Reading mutations at a minibinder interface

The target is an SMc04008-like domain-containing protein from Pseudomonadota.

Target sequence: MSVDEKIESQVLHRLISHLQENTEVQNIDLMDLSGFCRNCIAKWYKEASLENGITIDYEKAKEFVYGMPHDEWKKKYQK

Starting minibinder: QSLAGLERLRRMLRLMRDAREIIKLVRELKELAKNSDDKEAKAAIKEGRRFVQDFPDDYDEEAEAEAEEIMRRLRELIRRFRQ

Backbone model:
């Protein structure tokens, strides 16, 4: 792994942790402000995995982004 | 530049456009109906919010048709409340 790839990975994990820590921020708010949300990041993760020869399902990709099963996150935090 | 890359960009733009339109309609209906117990308006608002927040992993014809139906219903209710 190159130094640039390591830096990019650290930035991604920082972003993911920030979203997980700020559960009051709803996907509808993210979508309104920026045109993407947590589910979009999960889709990108699934697509990138496939491009690297790894098939994962969408629910697994969402667990990476949310830090828990998406259904659990919705029950706890989604309005 | 590839055709697959252009299709992903087009899906992204369509997803963003549909979601933002639904958000605008939800907010408008919510304001118009804020002092009302109209169950039809509440259901349409809830459905619109859910579509945006639980968006499927791919944008396809079924998702497009659902978005259109949600927008149609929201617009109809907005029209009724404006009268």
């Amino acid at each position: 792994m190159s130094v640039d790839e390591k830096i990019e990975s650290q930035v991604l994990h920082r972003l993911i942790s920030h979203l997980q820590e700020n559960t009051e921020v709803q996907n509808i708010d993210l979508m309104d402000l920026s045109g993407f949300c947590r589910n979009c990041i999960a889709k990108w993760y699934k697509e990138a995995s496939l491009e690297n020869g790894i098939t994962i399902d969408y629910e697994k990709a969402k667990e990476f982004v949310y830090g828990m099963p998406h259904d659990e996150w919705k029950k706890k935090y989604q309005k | 530049q590839s055709l697959a890359g252009l299709e992903r960009l087009r899906r992204m733009l369509r997803l963003m456009r549909d979601a933002r339109e639904i958000i605008k309609l939800v907010r408008e209906l919510k304001e118009l109906a804020k002092n009302s117990d109209d169950k039809e308006a509440k259901a349409a608002i809830k459905e619109g919010r859910r579509f945006v927040q639980d968006f499927p992993d791919d944008y396809d014809e079924e998702a497009e048709a659902e978005a259109e139906e949600i927008m149609r219903r929201l617009r109809e209710l907005i029209r009724r409340f404006r009268q």

All structures and binding effects described here are computed predictions, not measurements.

The first candidate changes glutamine 53 to asparagine in the binder's second helix, and the complex is predicted to be about as stable as before. The side chain keeps its amide and loses one carbon. Neither version can be placed on the target with confidence, so the starting design remains the current lead.

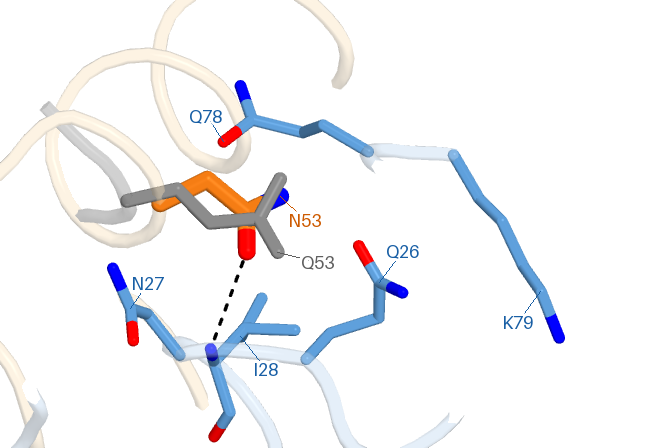
Glutamine 53 to asparagine, with the old side chain in gray, the new one in orange, and target residues including Asn27, Ile28 and Gln78 in blue. Each close-up shows one of several predicted models, with close polar atoms joined by dashes; the text follows the consensus of the predictions, so the two can differ.

With arginine 20 to leucine in the first helix and glutamine 53 to methionine in the second, predicted binding is reduced. Both mutations trade polar groups for hydrophobic ones, but there is no dependable pose to show which matters. Neither is kept.

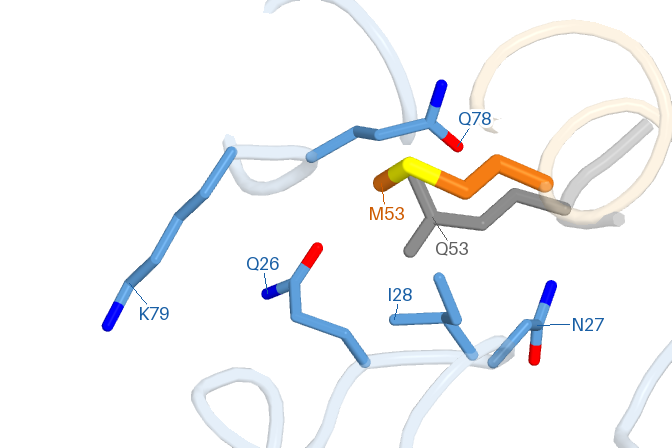
Glutamine 53 to methionine, with the target's Asn27, Ile28 and Gln78.

The candidate with aspartate 54 to glutamine, at the end of the second helix, is expected to bind less tightly than the current lead. A short acid becomes a longer, neutral amide. The binder's placement stays uncertain, leaving the loss unexplained, and aspartate is retained.

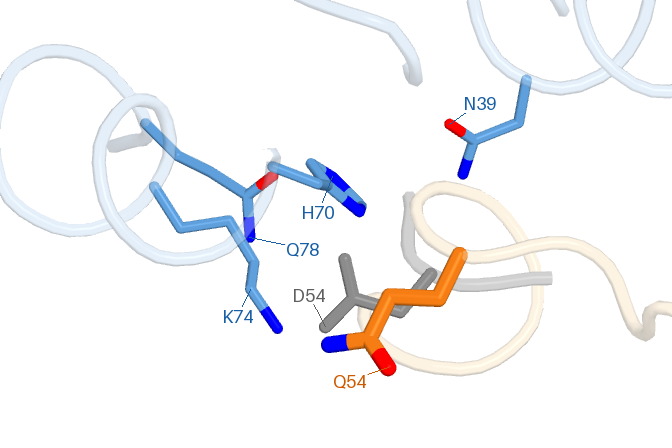
Aspartate 54 to glutamine, with the target's Asn39, His70, Lys74 and Gln78.

In the loop after the second helix, aspartate 57 to tryptophan leaves predicted affinity about the same. The binder now takes a defined position, with the large indole ring against the target's Cys40 and Trp44. A plausible hydrophobic contact need not improve a design, and this one is not carried forward.

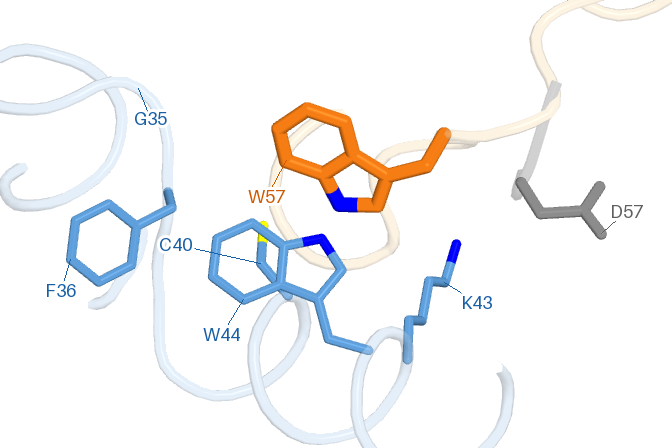
Aspartate 57 to tryptophan, with the old binder overlaid on the new pose and the target's Cys40 and Trp44 shown.

Following arginine 8 to glutamate in the first helix and valine 52 to arginine in the second, the modelled complex is less stable. One mutation reverses a charge, and the other puts a long, charged side chain in place of a small hydrophobic one. No trustworthy structure separates their effects, and both are dropped.

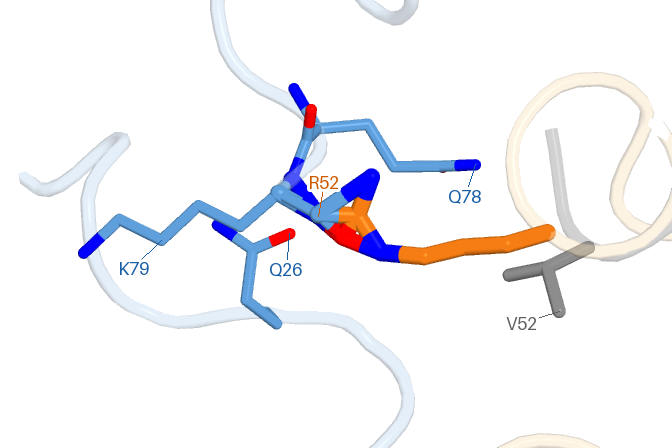
Valine 52 to arginine, with the old binder overlaid on the new pose and the target's Gln26, Gln78 and Lys79 shown.

With valine 52 to tyrosine alone, computed binding is reduced. The pose is still unresolved. Both replacements tried here are much larger than valine, which suggests limited room, and valine stays.

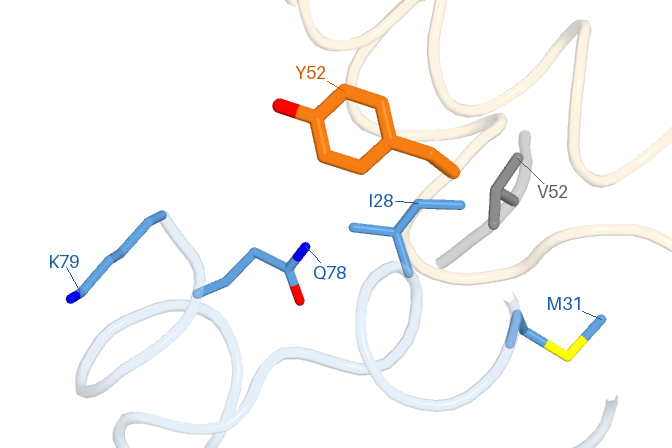
Valine 52 to tyrosine, with the target's Ile28 and Met31.

The aspartate 54 to asparagine candidate is predicted to bind about as tightly as the current lead. A pose emerges in which the new amide only grazes the target's Asn39, His70, Lys74 and Gln78. Asparagine and glutamine both remove the charge, so their different outcomes may reflect length. The current lead is unchanged.

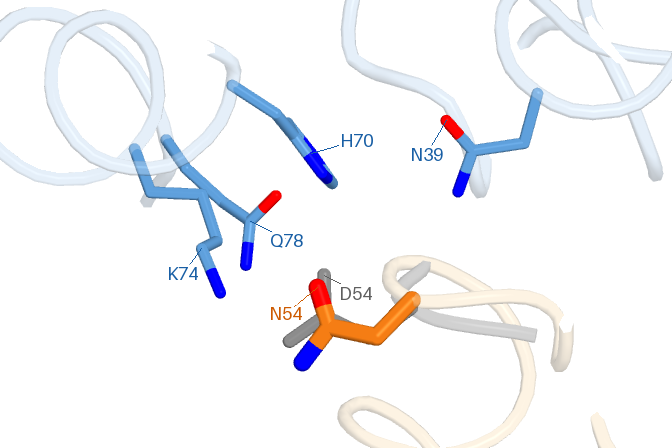
Aspartate 54 to asparagine, with the target's Asn39, His70, Lys74 and Gln78.

In the second helix, arginine 49 to tyrosine has little effect on predicted affinity. Whereas the arginine version has no reliable placement, the tyrosine rests against the target's Ile28 and hydrogen-bonds to the backbone of its Lys79. A ring bearing a hydroxyl suits both roles, but it brings no clear gain and is not kept.

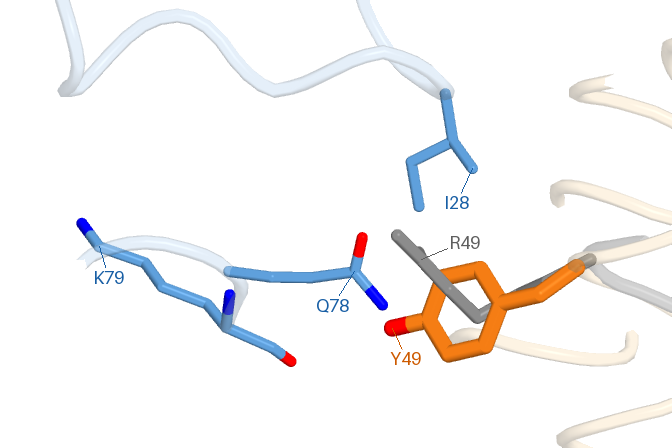
Arginine 49 to tyrosine, with the old binder overlaid on the new pose and the target's Ile28, Gln78 and Lys79 shown.

Following proline 56 to valine in the binder's loop, the complex is predicted to be less stable. Proline restricts the backbone and may help hold the loop in shape, although neither version docks clearly enough to support that idea. Proline is retained.

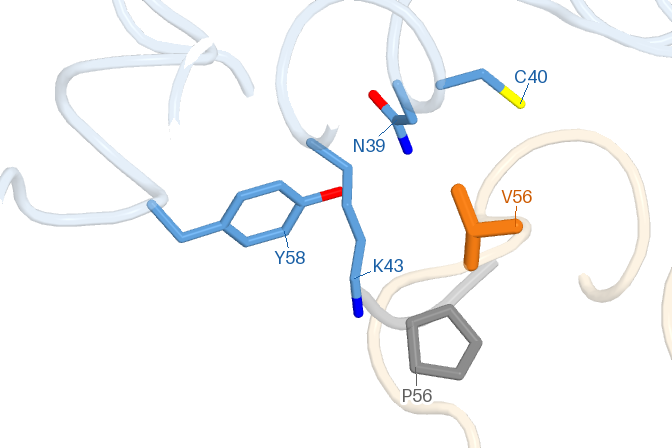
Proline 56 to valine, with the target's Asn39, Cys40, Lys43 and Tyr58.

With phenylalanine 55 to leucine in the same loop, predicted binding is greatly enhanced. The binder goes from an uncertain placement to a defined one, in which the backbone of its Leu55 hydrogen-bonds to the target's Tyr58. Phenylalanine has the same backbone groups, so the side chain probably acts indirectly. Leucine is still hydrophobic but smaller and more flexible, and it may let the loop settle where a rigid ring cannot fit. This candidate becomes the current lead.

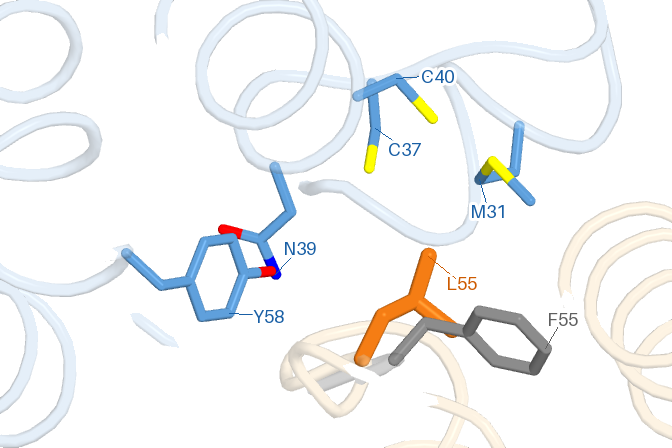
Phenylalanine 55 to leucine, with the target's Met31, Cys37, Asn39, Cys40 and Tyr58.

A candidate combining leucine 9 to arginine and methionine 12 to tyrosine, both in the first helix, is expected to bind more tightly than the current lead. Position 9 makes no lasting contact with the target in either form. The binder's Tyr12 lies against the target's Lys43, as methionine does, and adds a hydrogen bond to the target's Trp44.

Elsewhere, the target's Asn39 exchanges a hydrogen bond with the binder's backbone at Gln53 for one at Leu55, and the binder's Asp54 loses its packing against the target's Lys74. The tyrosine bond is a tempting explanation, but the mutations arrive together and neither can take the credit alone. Both enter the current lead.

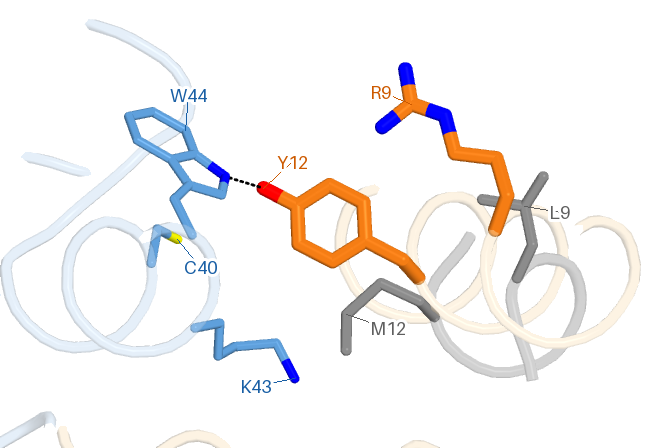
Methionine 12 to tyrosine and leucine 9 to arginine, with the target's Cys40, Lys43 and Trp44.

Changing arginine 20 to lysine together with valine 52 to tyrosine sharply decreases predicted affinity. In the current lead, Arg20 has no persistent partner on the target, while Val52 nestles against the target's Ile28 and Met31. The mutated binder loses its defined pose. Crowding of that hydrophobic patch by tyrosine is the likelier cause, since the same mutation alone was unfavorable earlier, though lysine may contribute. Neither is kept.

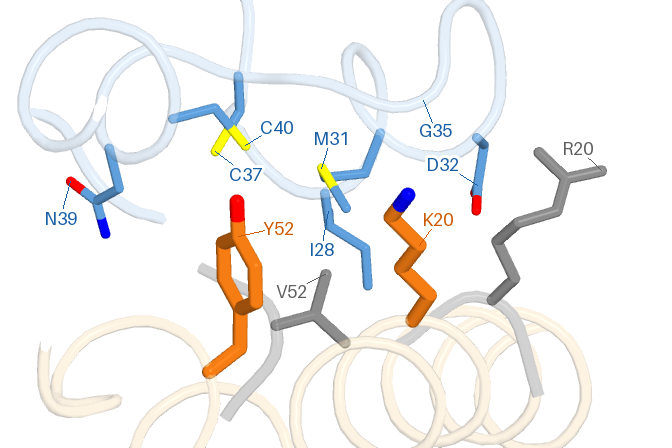
Valine 52 to tyrosine and arginine 20 to lysine, with the target's Ile28, Met31 and Asp32.

Following isoleucine 23 to alanine in the first helix and glutamine 53 to asparagine, the modelled complex is about equally stable. Alanine touches the same target residues as isoleucine: Ile28, Met31 and Asp32. The binder's Gln53 hydrogen-bonds to the target's backbone at Asn27, Ile28 and Lys79, whereas the shorter asparagine bonds to the target's Asn27, His70 and Gln78.

The binder's Ala19 and Arg20 gain contact with the target's Met31, but its Met16 loses packing and its Tyr12 loses the bond to the target's Trp44. Gains and losses may cancel, and the current lead stands.

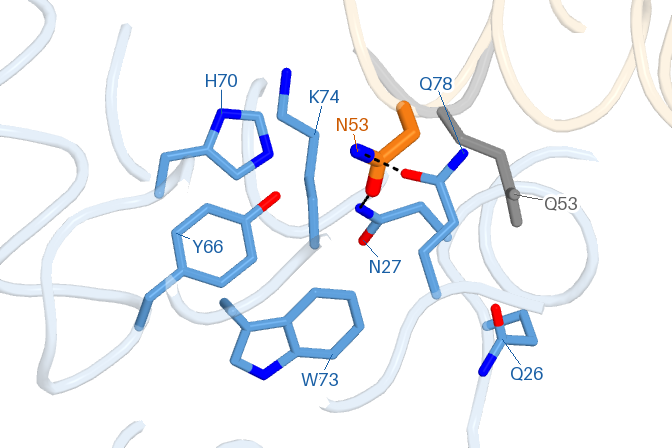
Glutamine 53 to asparagine, with the target's Asn27, His70, Lys74 and Gln78.

With glutamine 53 to lysine and aspartate 54 to lysine, computed binding is greatly reduced, and the binder can no longer be placed reliably. In the current lead, Gln53 supplies hydrogen bonds to the target's backbone, while Asp54 touches the target's His70 and forms a salt bridge with its Lys74. Lysine cannot both donate and accept hydrogen bonds as an amide does, and at position 54 it would face another positive charge. Either effect could explain the loss, and both mutations are discarded.

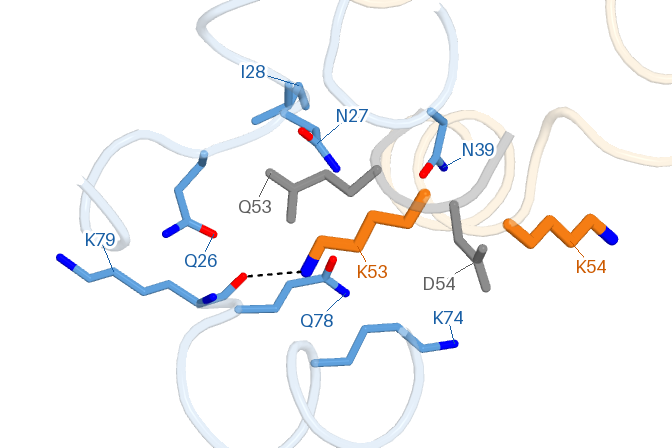
Glutamine 53 to lysine and aspartate 54 to lysine, with the target's Asn27, Ile28, Lys74 and Lys79.

The candidate with tyrosine 12 to methionine and isoleucine 23 to alanine is predicted to bind more tightly than the current lead. The restored methionine still leans on the target's Lys43 but gives up the hydrogen bond to its Trp44, so that bond appears dispensable. Alanine keeps contact with the target's Ile28, Met31 and Asp32.

Along the first helix, the binder's Arg8 gains a salt bridge to the target's Glu47, while its Leu15 and Ala19 meet the target's Lys43 and Met31, respectively. Some contacts made by the binder's Met16, Gln53 and Asp54 are lost. The Ala19 contact appears in both candidates carrying Ala23, suggesting that a smaller side chain lets the helix sit closer, but neither mutation is tested alone. Both pass into the current lead.

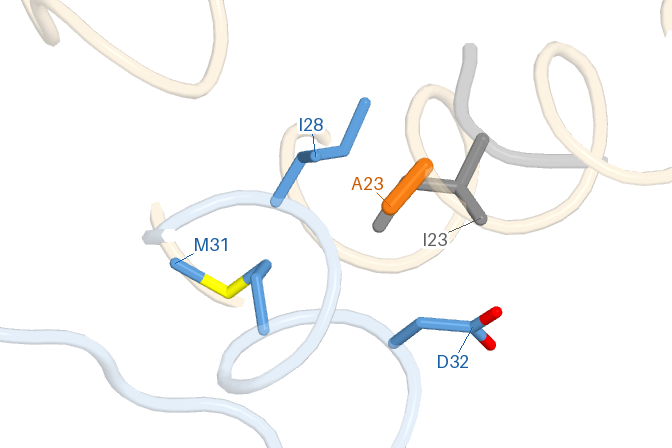
Isoleucine 23 to alanine, with the target's Ile28, Met31 and Asp32.

Changing alanine 23 to serine leaves predicted affinity essentially unaltered. Serine keeps alanine's packing and adds a hydrogen bond to the backbone of the target's Asp32, which also gains a hydrogen bond and a salt bridge from the binder's Lys24. Polar groups must shed water to pair up, a cost that may offset the new bonds. Alanine stays.

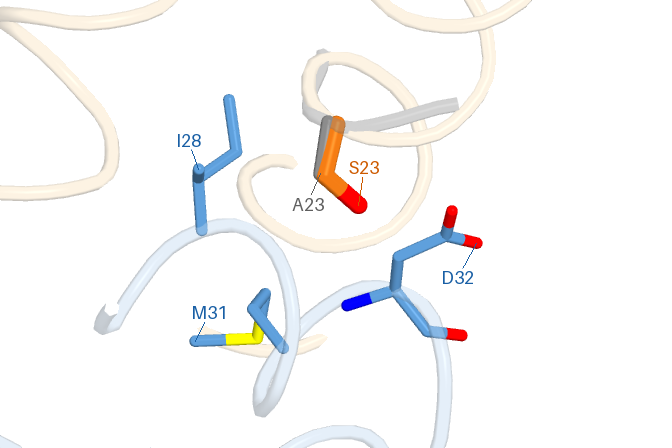
Alanine 23 to serine, with the target's Ile28, Met31 and Asp32.

Following lysine 24 to glutamine in the first helix, the computed complex is about as stable as before. Either side chain only brushes the target's Asp32, consistent with a tolerant position at the rim of the interface. The binder's Asp54 loses a hydrogen bond to the target's Gln78, and the mutation is not adopted.

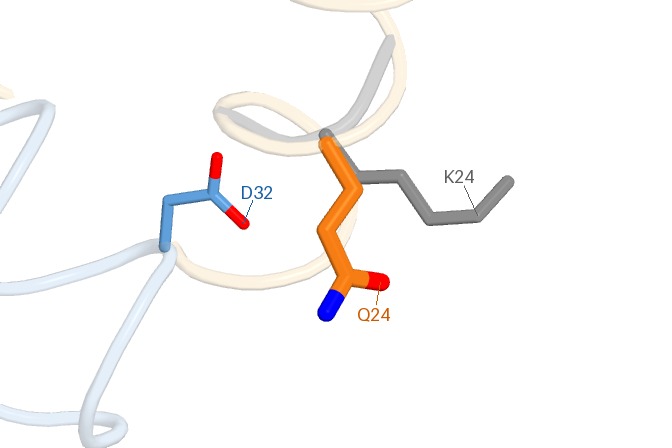
Lysine 24 to glutamine, with the target's Asp32.

With arginine 20 to glutamine and lysine 30 to glutamate, both in the first helix, predicted binding is about the same. The binder's Arg20 lies along the target's Met31, Ser34 and Gly35 and hydrogen-bonds to the backbone of its Asp32 and Leu33. Glutamine does similar work, keeping much of that packing and bonding to the target's backbone at Met31 and Asp32.

Position 30 has no consistent contact in either form. The target's Asp32 gains bonds from the binder's Lys24 and loses packing from the binder's Arg27. The exchange appears roughly even, and neither mutation is carried forward.

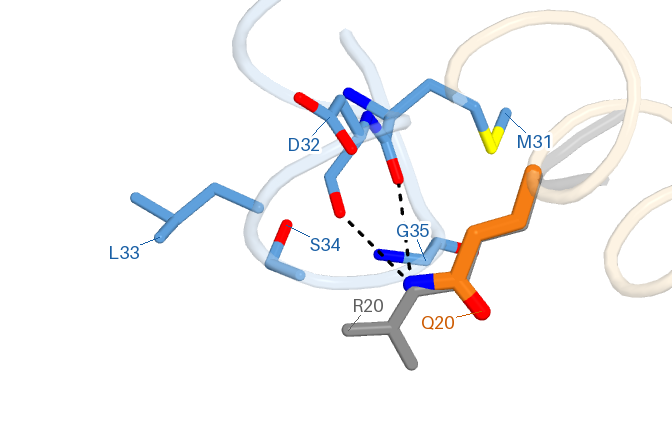
Arginine 20 to glutamine, with the target's Met31, Asp32, Leu33, Ser34 and Gly35.

The best design overall differs from the start by leucine 9 to arginine, isoleucine 23 to alanine and phenylalanine 55 to leucine. It is predicted to bind far better than the starting design, with a confidently modelled interface.

Final sequence: QSLAGLERRRRMLRLMRDAREIAKLVRELKELAKNSDDKEAKAAIKEGRRFVQDLPDDYDEEAEAEAEEIMRRLRELIRRFRQ

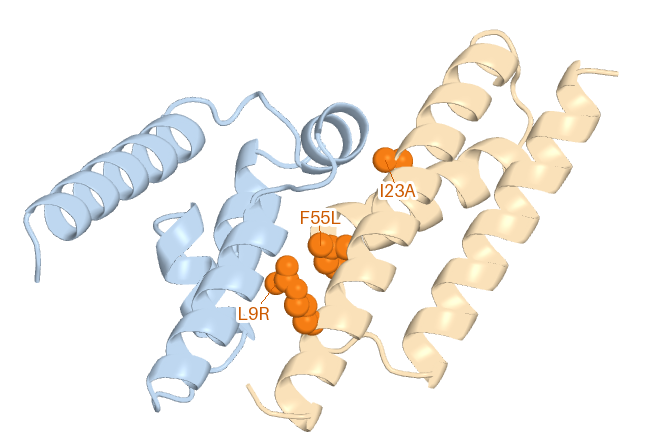
The whole final complex, with the target in pale blue, the binder in pale orange and the side chains that differ from the start as orange spheres.

Against this target, the predictions most clearly favor leucine over phenylalanine at binder position 55, where it rests against the target's Asn39. The binder's backbone from Gln53 to Asp57 hydrogen-bonds to the target's Asn39, Lys43 and Tyr58, so the shape of this stretch probably matters as much as its side chains. The favored pattern has an amide at 53, proline at 56, and aspartates at 54 and 57 pairing with the target's Lys74 and Lys46.

Over the target's hydrophobic Ile28 and Met31, the predictions favor compact binder side chains: valine at 52 and alanine or serine at 23, supported by Ala19 and Val26. Binder position 20 suits a long polar residue, arginine or glutamine, that reaches the target's backbone. The binder's Met12, Leu15 and Met16 cover the target's Cys40, Lys43 and Trp44, while its Arg8 and Arg27 pair with the target's Glu47 and Asp32, though these contributions are not tested individually.

The predictions argue against bulky residues at binder position 52, replacing Pro56 with valine, lengthening Asp54 to glutamine, and placing lysines together at 53 and 54. They favor a close fit, and extra polar bonds around the target's Asp32 bring no clear gain.